# Design review: a nanobody against a bacterial 2Fe-2S domain protein

The target is a bacterial 2Fe-2S iron-sulfur cluster binding domain-containing protein.

Target sequence: MLVVFKDVGLEVEATGGENLLELARRAGAPTGSHCGGVCACSKCHVYVTADPGVVTVMQDDERDMLDLAARELRDDSRLSCQTRVVGDGRCEVRISEESFRAYLDDHHEDRGRLVALWRRSR

Starting nanobody, numbered sequentially along the chain: QVQLQESGGGLVQAGGSLRLSCAVSGSSPSQMDMDWYRQAPGKQRELVASLSVDGITYYADSVKGRFTITRDNAKNTVYLQMNSLKPEDTAVYYCHALYISYGDDFEIDEYWGQGTQVTVSS

All structures and effects on binding here are computational judgments from a model of the interface, not measurements.

## 1. Mutant Y58V

In terms of binding the target, Y58V is predicted to make the nanobody far inferior to the template, meaning the best design so far, here the starting sequence. Binder Y58, in CDR2, rests against target H108. With valine there, the model finds no reliable placement for the nanobody. A short, branched side chain probably cannot replace the broad face that a ring offers the histidine. Y58 stays.

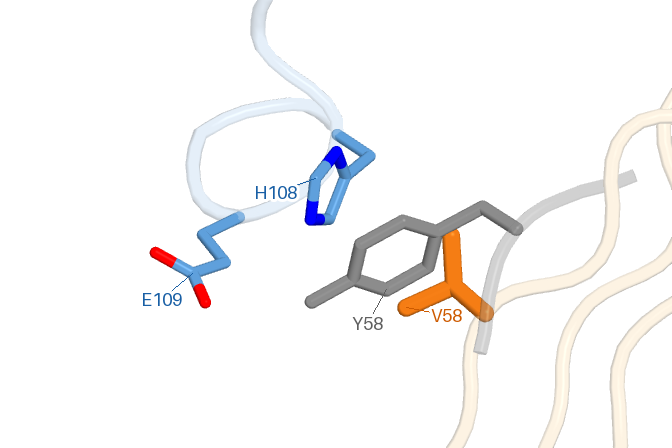
Y58V beside target H108 and E109, with the old side chain in gray, the new one in orange and target residues in blue. In every panel, a dashed line is a polar contact in that particular model; the discussion ignores those that don't recur across predictions.

## 2. Mutant S50D

The predicted affinity of S50D marks a steep decline from the template. Binder S50, in CDR2, hydrogen-bonds to target R111, while the mutant has no dependable bound structure. Aspartate might seem a natural partner for arginine, but binder D33 and D35 already form salt bridges with R111. Another carboxylate may crowd negative charge into a confined space. The serine is kept.

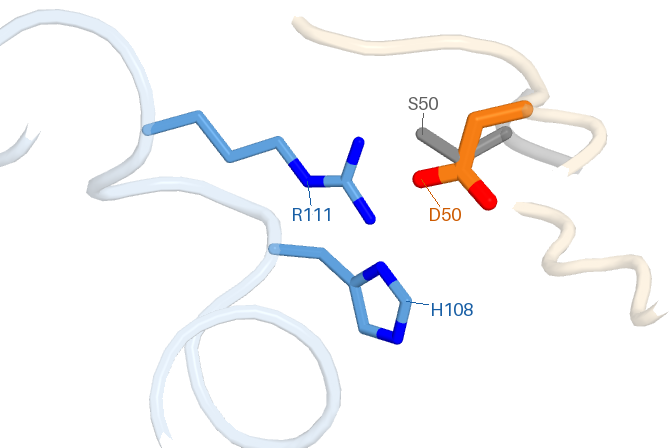
S50D with target H108 and R111.

## 3. Mutant I100Y

The I100Y mutant shows poorer predicted binding. Binder I100, in CDR3, makes a hydrophobic contact with the target's F100, and with tyrosine the docking becomes uncertain. An aromatic ring could in principle suit a phenylalanine, but this bulkier, more polar side chain may not fit among its present neighbors. The template is unchanged.

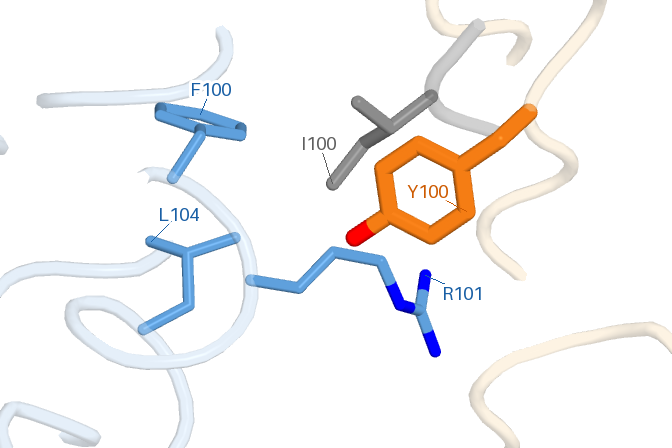
I100Y with target F100, R101 and L104.

## 4. Mutant Y58H

Y58H is expected to leave the nanobody on par with the template in binding. The new histidine lies against target H108, as the tyrosine does. Taken with the valine result, this suggests that binder position 58 needs a flat ring more than it needs tyrosine in particular. With no clear gain, the mutation is not adopted.

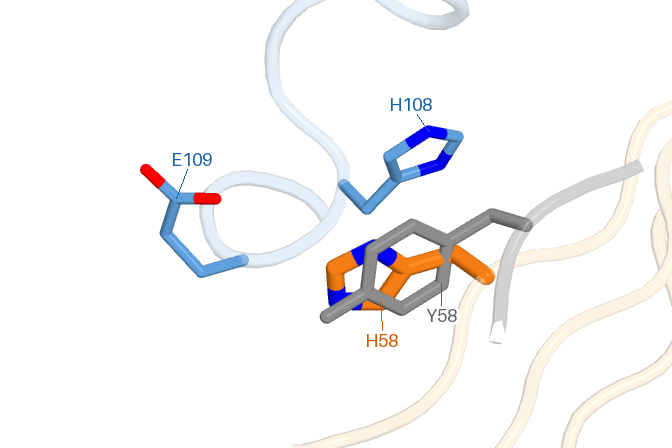
Y58H with target H108 and E109.

## 5. Mutant D54T

For D54T, the affinity prediction is an improvement over the template. Binder D54, in CDR2, only grazes target R101. Threonine settles against that arginine and hydrogen-bonds to target D105. Elsewhere, binder S52 gains a hydrogen bond to target D105, and binder Y58 and L98 come into contact with target E109 and V115, respectively.

Replacing a negative charge with a hydroxyl near the target's aspartate plausibly turns repulsion into attraction and lets the loop sit closer. This mutant becomes the template.

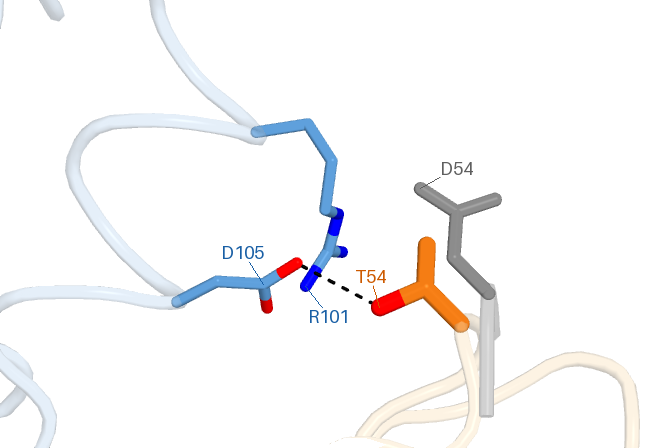
D54T with target R101 and D105.

## 6. Mutant S52A

The S52A mutant shows essentially unchanged binding in the model. Binder S52, in CDR2, hydrogen-bonds to target D105, whereas alanine makes only glancing contact with target R101 and D105. A backbone hydrogen bond from binder F106 to target W118 also disappears. The serine's bond seems dispensable, perhaps because binder T54 serves the same aspartate. The template keeps S52.

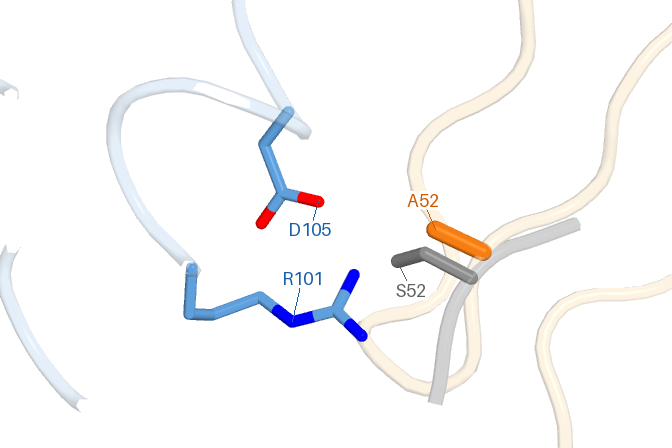
S52A with target R101 and D105.

## 7. Mutant S50T and F106Y

Together, S50T and F106Y are predicted to give binding comparable to the template's. Threonine at binder position 50 preserves the hydrogen bond to target R111. In CDR3, binder F106 lies against target D7, F100 and W118. Tyrosine keeps the aromatic contacts, gives up D7, and hydrogen-bonds to the backbone of target I95 and E97. Its own backbone still bonds to target W118 and also reaches R122.

Meanwhile, binder L98 leaves target V115, and the backbone of binder D104 loses its hydrogen bond to target R94. Gains and losses may cancel, but the effects of the two mutations cannot be separated. Neither is carried forward.

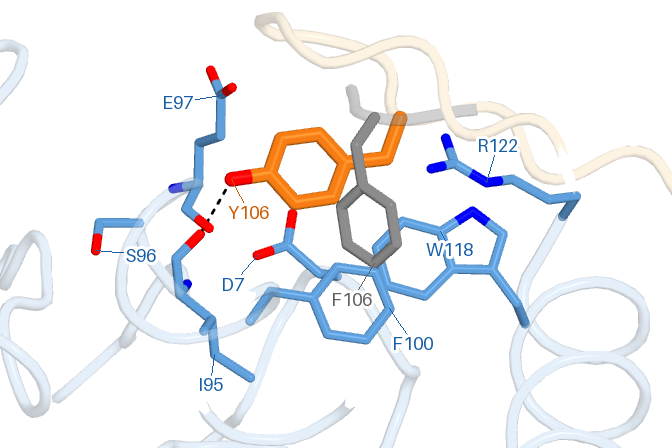
F106Y with target D7, I95, S96, E97, F100, W118 and R122.

## 8. Mutant I56S

The computed affinity of I56S improves on the template. Binder I56, in CDR2, presses a purely hydrocarbon side chain against the charged target D105. Serine keeps that contact and adds hydrogen bonds to the backbone of D105 and to target H108. Binder S50 also closes up against H108, although binder Y58 loses a hydrogen bond to target E109. A small hydroxyl side chain appears better matched to this polar stretch of helix. S56 joins T54 in the template.

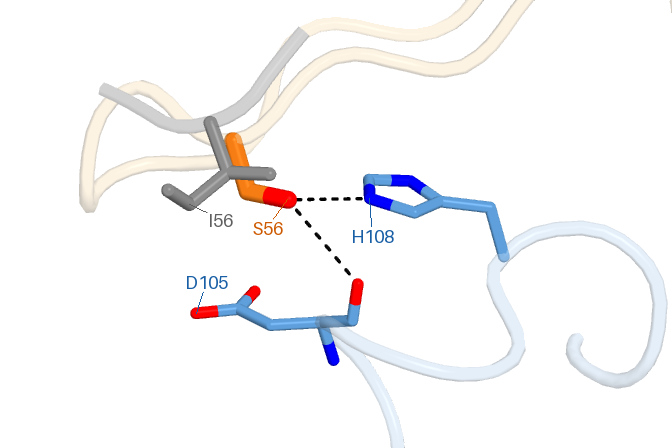
I56S with target D105 and H108.

## 9. Mutant S56V

The S56V mutant shows weaker predicted binding. Valine still touches target D105 but cannot make the serine's hydrogen bonds to that residue's backbone or to target H108. Binder S50 loses its hold on H108 too, and binder L98 parts from target V115. Valine and isoleucine both trail serine, which suggests that the hydroxyl matters here, perhaps along with small size. S56 remains.

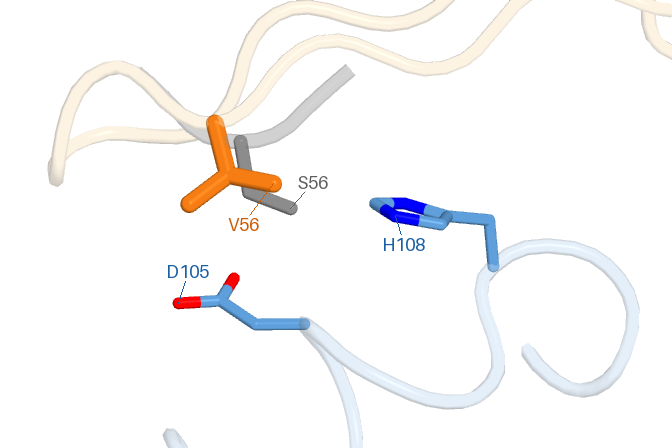
S56V with target D105 and H108.

## 10. Mutant L98Q

L98Q is expected to make the nanobody a far weaker binder than the template. Binder L98, in CDR3, nestles against target R111 and V115, and glutamine hardly reaches either. Binder I108 shifts as well, gaining contact with target V115 and losing W118. Leucine probably provides a nonpolar surface for the valine and for the arginine's hydrocarbon stem, which a polar amide supplies poorly. L98 is retained.

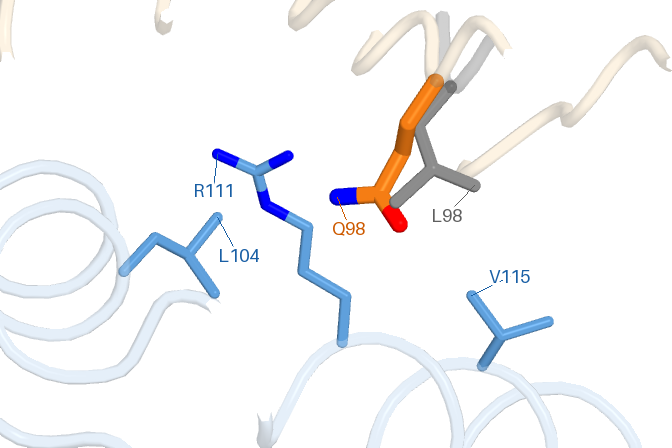
L98Q with target L104, R111 and V115.

## 11. Mutant D105E

The affinity forecast for D105E is a gain over the template. This is the binder's own D105, in CDR3, which sits at the edge of contact with target R94 and R122. Glutamate forms a salt bridge with R122, probably because its extra methylene brings the charge within range. Binder Y58 regains its hydrogen bond to target E109, while binder D33 loses its salt bridge to target R111. E105 is carried forward.

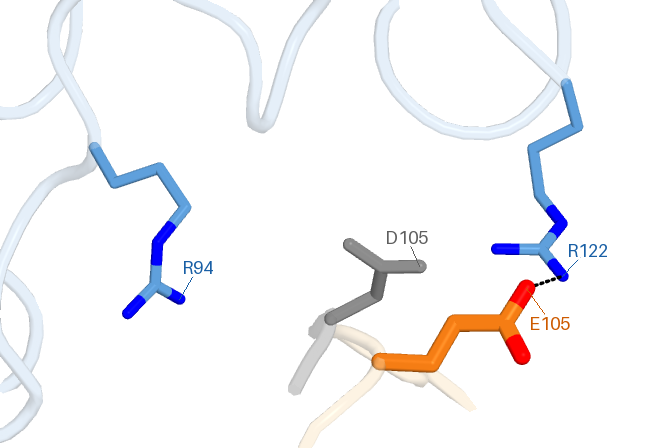
Binder mutation D105E with target R94 and R122.

## 12. Mutant I100F

The I100F mutant shows much poorer predicted binding. In place of the isoleucine's contact with target F100, the model gives no trustworthy arrangement of the complex. Phenylalanine lacks tyrosine's hydroxyl, so polarity alone is unlikely to explain the earlier I100Y result. Ring bulk in the current CDR3 is the likelier problem. The template stands.

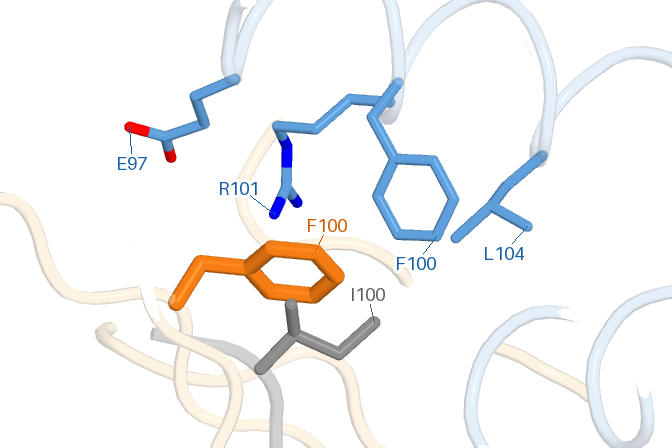
I100F with target E97, F100, R101 and L104.

## 13. Mutant D33N and L98G

The pair D33N and L98G is predicted to leave the nanobody far below the template in binding. In the template, binder D33 in CDR1 forms a salt bridge with target R101, and binder L98 covers target R111 and V115. The mutant cannot be placed with any certainty. Asparagine removes the charge, while glycine removes the side chain and may loosen the loop. The L98Q result makes the missing leucine a plausible cause, but neither mutation is isolated here. Both are dropped.

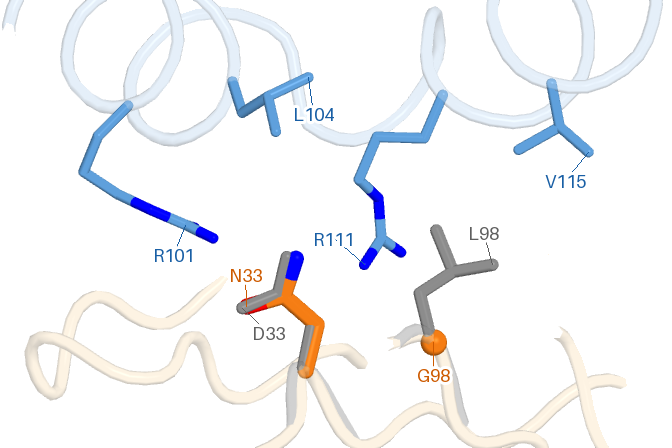
D33N and L98G, overlaid on the template's pose, with target R101, L104, R111 and V115.

## 14. Mutant I100F and F106L

Combining I100F with F106L gives a predicted affinity above the template's. Binder F100 keeps the isoleucine's contact with target F100 and extends to target L104. Like the phenylalanine it replaces, binder L106 touches target D7 and F100 and bonds through its backbone to W118. It also rests against W118, but loses the backbone bond to target R122. Binder D33 recovers its salt bridge with target R111, and the backbone of binder G103 hydrogen-bonds to target R94.

I100F alone fares far worse on this same template, so its effect depends on position 106. Both binder positions meet target F100, and the smaller leucine may make room for the new ring. F106L is not tested alone, so the gain can only be assigned to the pair. Both enter the template.

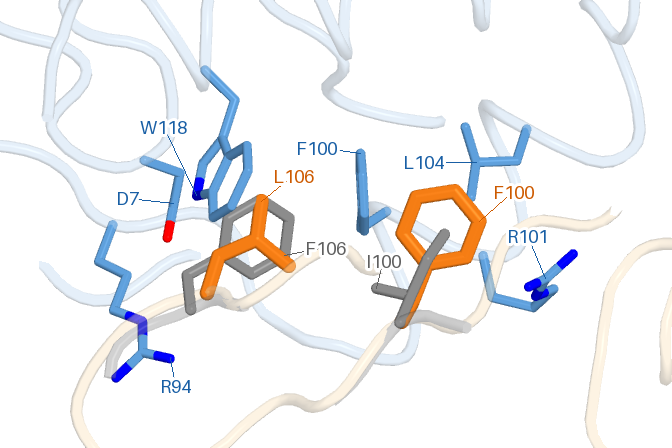
I100F and F106L with target D7, R94, F100, R101, L104 and W118.

## 15. Mutant S52E

The S52E mutant shows sharply reduced binding in the model. Binder S52 hydrogen-bonds to target D105. Glutamate gains a salt bridge with target R111, but puts its negative charge close to that aspartate. Binder S50 also loses its hydrogen bonds to target H108 and R111 and its close fit against H108. Since alanine is tolerated, the cost probably comes from added charge and bulk more than from the missing hydroxyl. S52 stays.

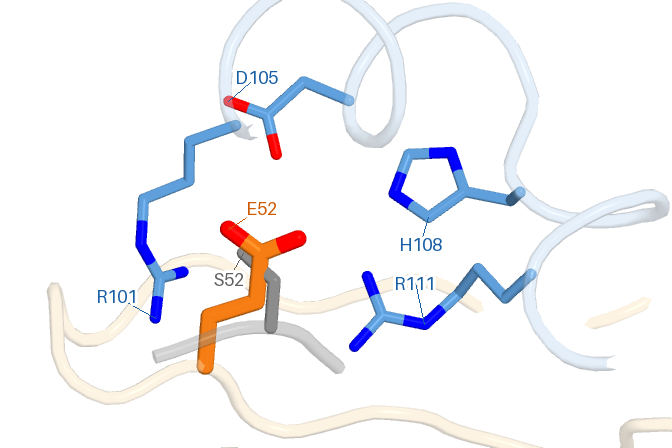
S52E with target R101, D105, H108 and R111.

## The final design

The best design is mutant 14, carrying D54T, I56S, I100F, D105E and F106L. It is predicted to bind far better than the starting nanobody, and its interface is modelled with confidence.

Final sequence: QVQLQESGGGLVQAGGSLRLSCAVSGSSPSQMDMDWYRQAPGKQRELVASLSVTGSTYYADSVKGRFTITRDNAKNTVYLQMNSLKPEDTAVYYCHALYFSYGDELEIDEYWGQGTQVTVSS

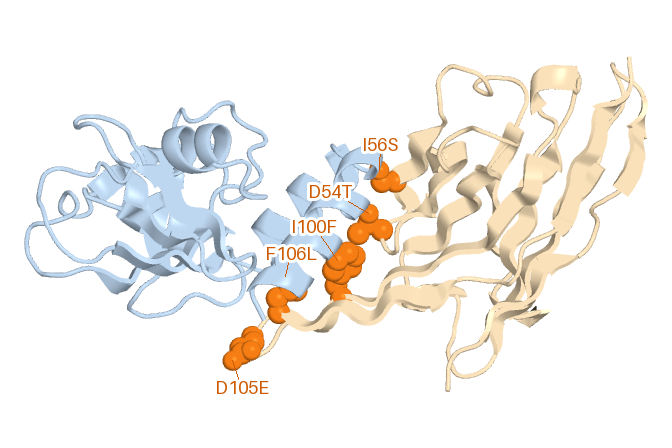
The final complex, with the target in pale blue, the binder in pale orange and side chains that differ from the start as orange spheres.

## What this target wants

Along the polar helical surface formed by target R101, D105, H108 and R111, the predictions favor designs that keep binder D33 and D35 facing the arginines and place small, neutral side chains in CDR2. Hydroxyls suit binder positions 50, 54 and 56, position 52 also accepts alanine, and position 58 needs a ring against target H108. Acids at 50, 52 or 54 and branched hydrocarbons at 56 or 58 are disfavored.

Against target F100, L104, V115 and W118, the predictions favor closely fitted nonpolar side chains in CDR3. Binder L98 is best kept, with Y102 and I108 completing the modelled contact. Phenylalanine at binder position 100 is favored alongside leucine at 106, whereas rings at both positions are best avoided.

At the rim, glutamate is preferred to aspartate at binder position 105, though its salt bridge to target R122 is not evident in the final model, where binder E110 pairs with target R119. Throughout, the predictions favor an acid where it can reach an arginine without crowding other negative charges.